Reshaping a minibinder for a MerR family regulator

The binder covers a mostly helical surface of a MerR family transcriptional regulator from Pseudomonadota. A hydrophobic patch rich in isoleucine is bordered there by histidines, charged side chains and loops with exposed backbone.

Target sequence: MYIGRIAALTGCTPKAIRLYESLGLLPEPSRRGTYRFYTPHHVDIVRIIRVAQSAGFKLSELGTVTEEKNRQNRFPLELANAGIEAKRLQVQAQIEALKALDGRLIELKRDINVLFAQPPQPACAT

Starting binder, 93 residues: GGGSNLSKKEKKKLFKKILKILKKILKSKDRKMSDKDREEIMKILLQMVGEPEVIALMFLMYFLILDIGGGKPINKEDLKAAIKEVEKLIKEQ

A model of the two together, with the target as the first chain:
């Protein structure tokens, strides 16, 4: 299939698919004349790349692991574990920052209500 | 979109289908995955795309499919790792 069809099947832009090729994440397609010709394997690979990106992984992180697998001809488990652990630490730091922000918003809401106080009214139940 | 509506029993059955395919490939001389087997595994995994528990298996499958796309036999240790992950997922259901 040509690039328009694989783009439609995967929900990617043609530009995104060509980026995956250039990064070595997607095997170089064969050619029919001057045009790239993609297979169902390419569709499945693109779908997995999109799932990885939706899970918060960067293309550079996938590229690093893929490059090492190609170099040693086996899955680089230690490199992948290190990458996953680094991502977990990054995510935990973001969670702590968001918790701190939520606390500041709670305080802001309270401070605004004190500063611009109307006579206390009973909270409407429900 | 949408989360999986699959029960634990349904997930377990689907993971057992994947396991059967991967073990068949491991026992084969050439360690190649047929188009039919690849499509079956992908069909199962795409039913669970929103579920965090399958992320590791999807990453492992990416590398197995890359081997096939290059005309290479699947690396034996990578295949064993995918089998272990599926066995873990079955136990966790």
């Amino acid at each position: 299939m040509y690039i328009g069809r694989i783009a439609a099947l995967t929900g990617c832009t043609p530009k995104a698919i060509r980026l995956y090729e250039s990064l070595g994440l997607l095997p170089e397609p064969s050619r029919r004349g001057t045009y790239r010709f993609y297979t169902p394997h390419h569709v499945d690979i693109v779908r997995i790349i999109r799932v990885a990106q939706s899970a918060g992984f960067k293309l550079s992180e996938l590229g690093t692991v893929t490059e090492e697998k190609n170099r040693q001809n086996r899955f680089p488990l230690e490199l992948a574990n290190a990458g996953i652990e680094a991502k977990r630490l990054q995510v935990q730091a973001q969670i702590e920052a968001l918790k701190a922000l939520d606390g500041r918003l709670i305080e802001l809401k309270r401070d605004i209500n004190v500063l611009f106080a109307q006579p206390p009214q009973p909270a409407c139940a429900t | 979109g949408g989360g999986s509506n699959l029960s634990k029993k349904e997930k377990k059955k689907l993971f057992k289908k994947i396991l059967k395919i991967l073990k068949k490939i491991l026992k084969s001389k050439d360690r190649k995955m047929s188009d039919k087997d690849r499509e079956e595994i992908m069909k199962i995994l795409l039913q669970m795309v929103g579920e965090p528990e399958v992320i590791a298996l999807m990453f492992l499958m990416y590398f197995l499919i890359l081997d096939i796309g290059g005309g290479k036999p699947i690396n034996k240790e990578d295949l064993k790792a995918a089998i272990k992950e599926v066995e873990k997922l079955i136990k966790e259901q």

The binder's third helix supplies most of the contacts, with help from its second and fourth helices and its loops. All structures and binding effects described here come from computation, not from experiment. Each candidate is made from, and compared with, the parent, meaning the best design so far.

1. True or false: G69L changes binding very little. False; predicted binding improves. Gly69, on the binder's third helix, only grazes target His41, whereas leucine rests against target Pro27, His41, His42 and Ile45. It probably helps by covering surface that glycine leaves bare. This candidate becomes the parent.

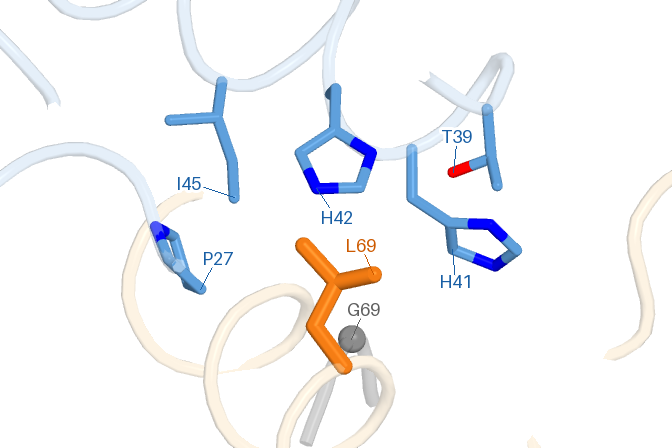
G69L is shown with the old residue in gray, the new one in orange, and target Pro27, Thr39, His41, His42 and Ile45 in blue. The close-ups each come from a single predicted structure, whose polar contacts are dashed; the text follows the consensus of the predictions, so the two can differ.

2. M42H: keep or toss? Toss; modelled binding is far worse. Met42, on the binder's second helix, lies against target Asp44 and Ile48, which histidine hardly reaches. A rigid, polar ring seems a poor replacement for a flexible, greasy chain. Binder Glu39 also ends up near target Asp44, where the like charges may repel.

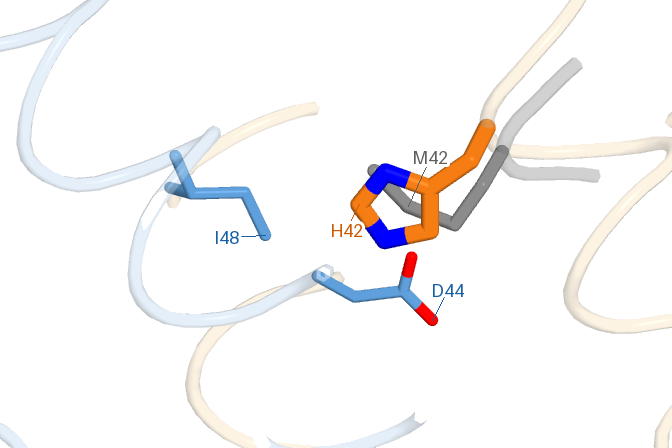
M42H is shown beside target Asp44 and Ile48.

3. Gain, loss or no change from R38Q? Essentially no change in predicted binding. Binder Arg38 leans on target Pro40 and His41, hydrogen-bonds to His41 and forms a salt bridge with Asp44. Glutamine hydrogen-bonds to both His41 and Asp44, which may make up for the missing charge and packing. The parent stays.

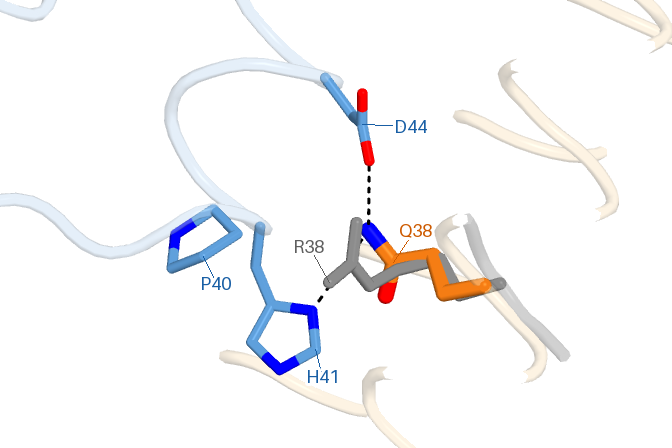
R38Q is shown with target Pro40, His41 and Asp44.

4. Tighter or looser binding after Y62F? Looser, by prediction. Binder Tyr62 sets its ring against target Ile45, Ile48 and Ile49 and hydrogen-bonds to Thr66 and the Leu25 backbone. Phenylalanine preserves the packing but has no hydroxyl to make those bonds, which likely explains the loss. Tyrosine is retained.

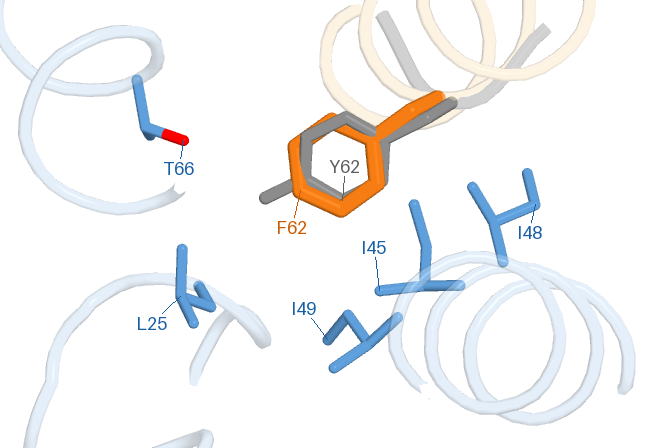
Y62F is shown among target Leu25, Ile45, Ile48, Ile49 and Thr66.

5. What verdict would you give D78E? Neutral; computed binding is about flat. Asp78, on the binder's fourth helix, forms a salt bridge with target Lys69, touches Arg74 and Phe75, and hydrogen-bonds to the Phe75 backbone. The longer glutamate keeps only the salt bridge, and binder Asn75 loses its bond to the target Asn73 backbone. The charge pairing may matter more than these loop contacts. The parent is unchanged.

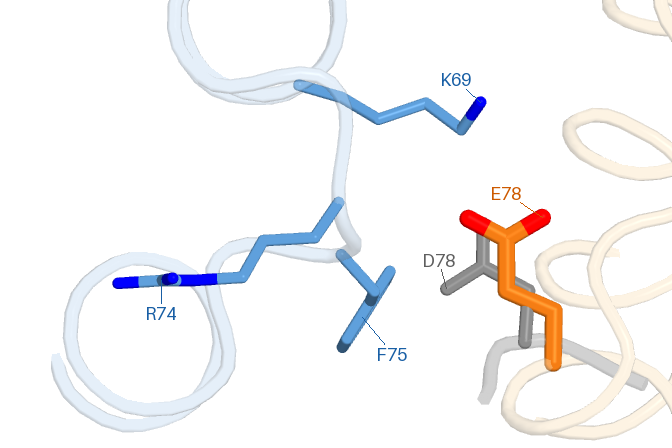
D78E is shown near target Lys69, Arg74 and Phe75.

6. True or false: F59V has little effect on binding. True, as modelled. Binder Phe59 nestles against target Ala52, Phe57 and Leu62, while valine merely brushes Ile48. A new contact between binder Ile55 and target Ala55 may compensate, though the contacts do not fully explain the tolerance. Phenylalanine stays.

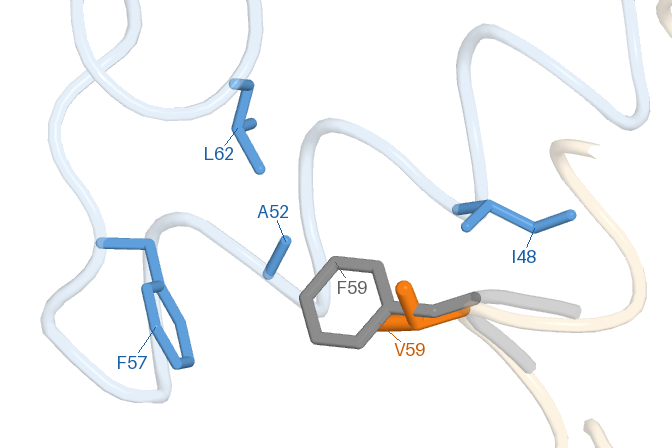
F59V is shown with target Ile48, Ala52, Phe57 and Leu62.

7. R38L with M58V: keep or toss? Toss; predicted binding falls steeply. In the parent, Arg38 makes polar contacts with target His41 and Asp44, and Met58 touches target Val51. Leucine cannot supply such polar contacts and valine has less reach than methionine. However, the candidate cannot be placed reliably on the target, and neither substitution can be blamed alone.

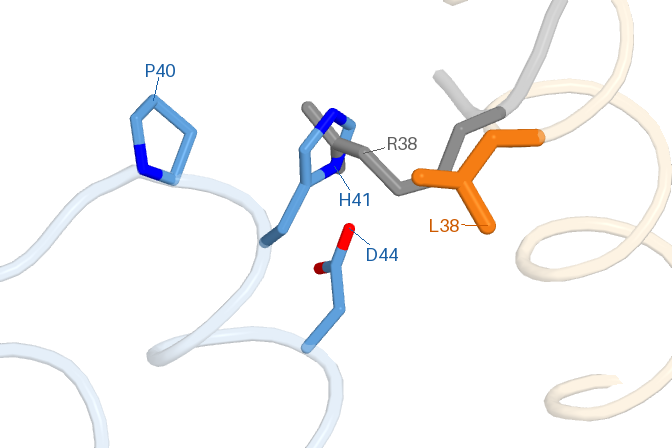
R38L is shown with target Pro40, His41 and Asp44.

8. Does L69R bring a gain, a loss or no change? A large predicted loss. Binder Leu69 covers target Pro27, His41, His42 and Ile45, but arginine finds no lasting partner. Binder Arg38 also loses its packing with target Pro40 and its hydrogen bond to His41. Together with the glycine comparison, this suggests that position 69 benefits from nonpolar packing and that size alone is not enough.

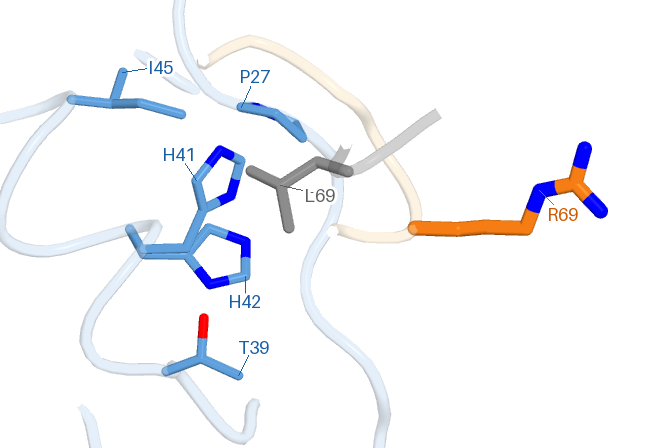
L69R is shown beside target Pro27, Thr39, His41, His42 and Ile45.

9. Tighter or looser after L46E and I65Y together? Looser, in the computed complex. Binder Leu46 scarcely meets target Arg47, and glutamate gains a salt bridge to it. Binder Ile65 contacts target His41 and Ile45, whereas tyrosine lies on Asp44, Ile45 and Ile48. Binder Arg38 also loses its hydrogen bond to target His41. The bulky ring may disturb this region, but the two effects cannot be separated. Neither substitution is kept.

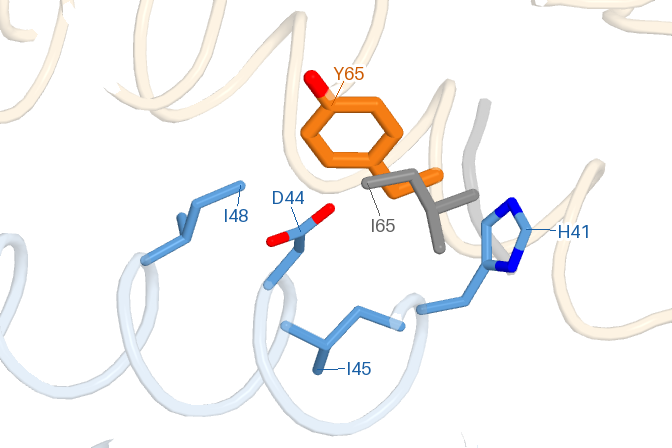
I65Y is shown with target His41, Asp44, Ile45 and Ile48.

10. How would you judge M58I? Unfavourable; predicted binding goes down. Isoleucine keeps methionine's contact with target Val51 and adds Ile48, but binder Tyr62 loses its hydrogen bond to target Thr66. A side chain branched close to the backbone may nudge that tyrosine, one helical turn away. Methionine remains.

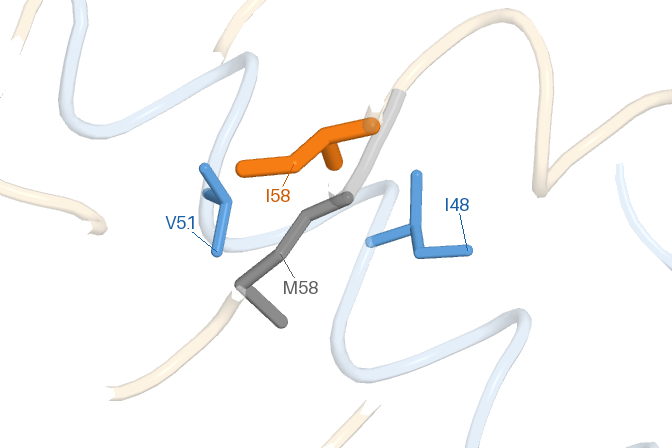
M58I is shown next to target Ile48 and Val51.

11. True or false: D67I with D78E leaves binding much as it is. False; modelled binding deteriorates sharply, and no dependable bound arrangement emerges. Both of the parent's aspartates pair with target Lys69. Since D78E alone is tolerated, suspicion falls on placing an uncharged, branched isoleucine at position 67, or on the combination. The parent stands.

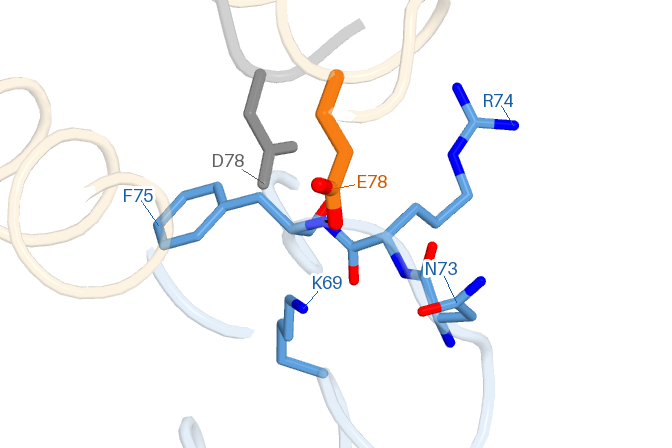
D78E is shown with target Lys69, Asn73, Arg74 and Phe75.

12. Keep or toss the pair R38Y and D67Y? Toss; binding is expected to be far weaker. The parent's Arg38 and Asp67 form salt bridges with target Asp44 and Lys69 respectively, which neutral tyrosines cannot reproduce. Lost charge or added bulk could be responsible, but the candidate's position on the target is too uncertain to tell.

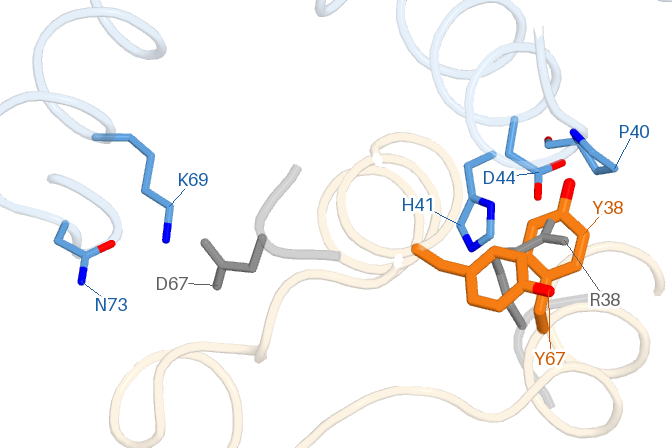
R38Y and D67Y are laid onto the parent's pose, with target Pro40, His41, Asp44, Lys69 and Asn73.

13. Gain, loss or no change from L66R with I68A? A gain in predicted binding. Binder Leu66 touches target Pro27 and Ile45; arginine still lies along Pro27 and hydrogen-bonds to the backbone of Gly24 and Leu25. Alanine largely gives up binder Ile68's contact with target His41. Elsewhere, the binder loses the Arg38 hydrogen bond to His41, the Phe63 contact with Val65 and the Asp67 salt bridge to Lys69. Arginine suits exposed backbone carbonyls, and its new bonds may outweigh these losses, though neither substitution is tested alone. This candidate becomes the parent.

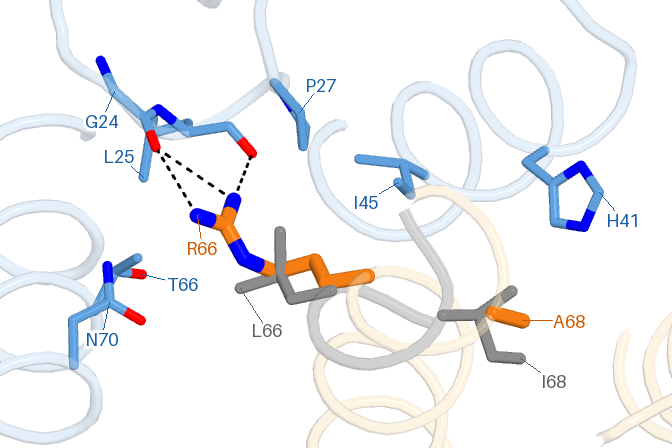
L66R and I68A are shown with target Gly24, Leu25, Pro27, His41, Ile45, Thr66 and Asn70.

14. Tighter or looser after M58W? Neither, really, as predicted. Tryptophan rests on target Ile48 and Val51, just as methionine does in the current parent. There appears to be room for the larger ring, but it finds no new partners and is not carried forward.

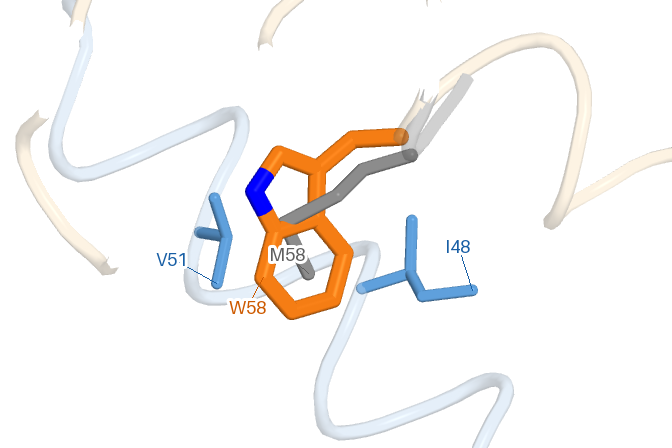
M58W is shown beside target Ile48 and Val51.

15. What is your verdict on V49D with M58Y? Unfavourable; computed binding drops. Aspartate, like the binder's loop residue Val49, touches target Val51, but it brings a charge to that nonpolar spot. Tyrosine keeps Met58's contact with target Val51 and loses Ile48, while binder Ile65 stops packing against target His41 and Ile45. Either substitution may spoil the hydrophobic fit, and both are dropped.

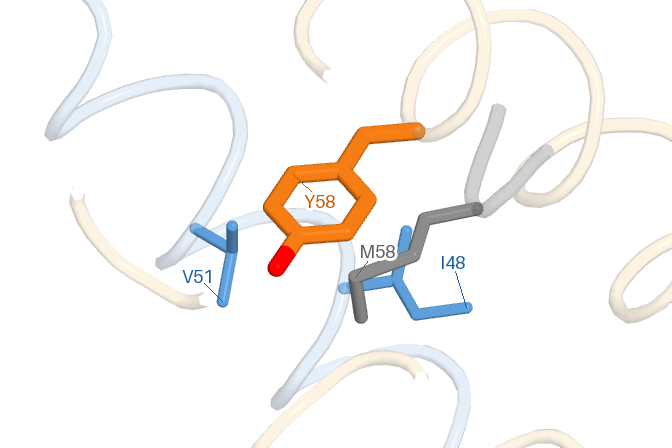
M58Y is shown with target Ile48 and Val51.

16. True or false: R38S makes little difference to binding. False; predicted binding worsens. Serine hydrogen-bonds to target His41 and Asp44 but gives up arginine's salt bridge to Asp44 and its packing against Pro40 and His41. Glutamine makes the same bonds without penalty in an earlier parent, so these contacts alone do not explain the difference. Side-chain length or the changed parent may matter.

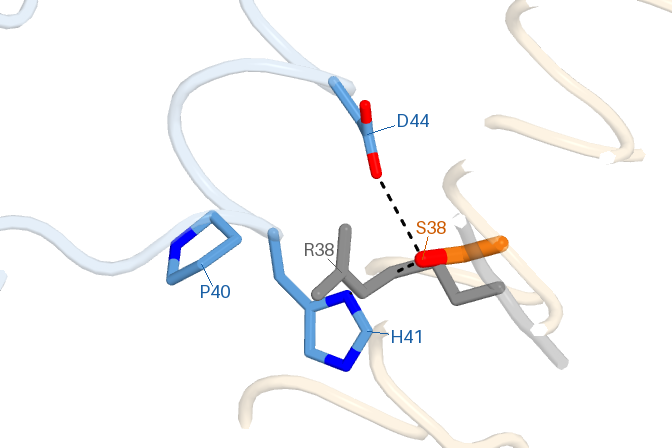
R38S is shown near target Pro40, His41 and Asp44.

The best design is candidate 13, which carries L66R, I68A and G69L. It is predicted to bind far better than the starting design, and its interface is modelled with confidence.

Final sequence: GGGSNLSKKEKKKLFKKILKILKKILKSKDRKMSDKDREEIMKILLQMVGEPEVIALMFLMYFLIRDALGGKPINKEDLKAAIKEVEKLIKEQ

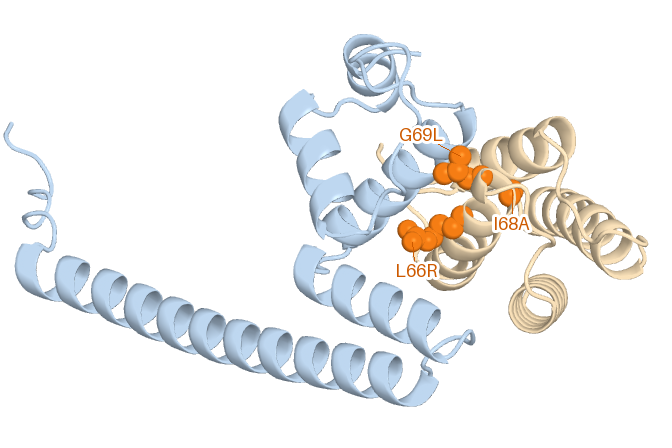
The final complex is shown with the target in pale blue, the binder in pale orange, and the side chains changed by L66R, I68A and G69L as orange spheres.

For this target, the predictions favor a binder helix that covers the isoleucine patch and bonds to the backbone beside it. On the binder, that means tyrosine at 62 for both ring and hydroxyl, a nonpolar side chain such as leucine at 69, methionine at 42, and arginine at 66 together with alanine at 68. At the edges, they favor a long polar side chain at 38 facing target His41 and Asp44, and accept either acid at 78 facing target Lys69. Binder position 58 tolerates methionine or tryptophan, and 59 phenylalanine or valine.

The predictions argue against phenylalanine at 62, glycine or arginine at 69, histidine at 42, isoleucine at 58 and serine at 38. They also disfavor the pairs L46E with I65Y and V49D with M58Y, and strongly disfavor every tested pair that replaces binder Arg38 or Asp67 with a hydrophobic or aromatic residue.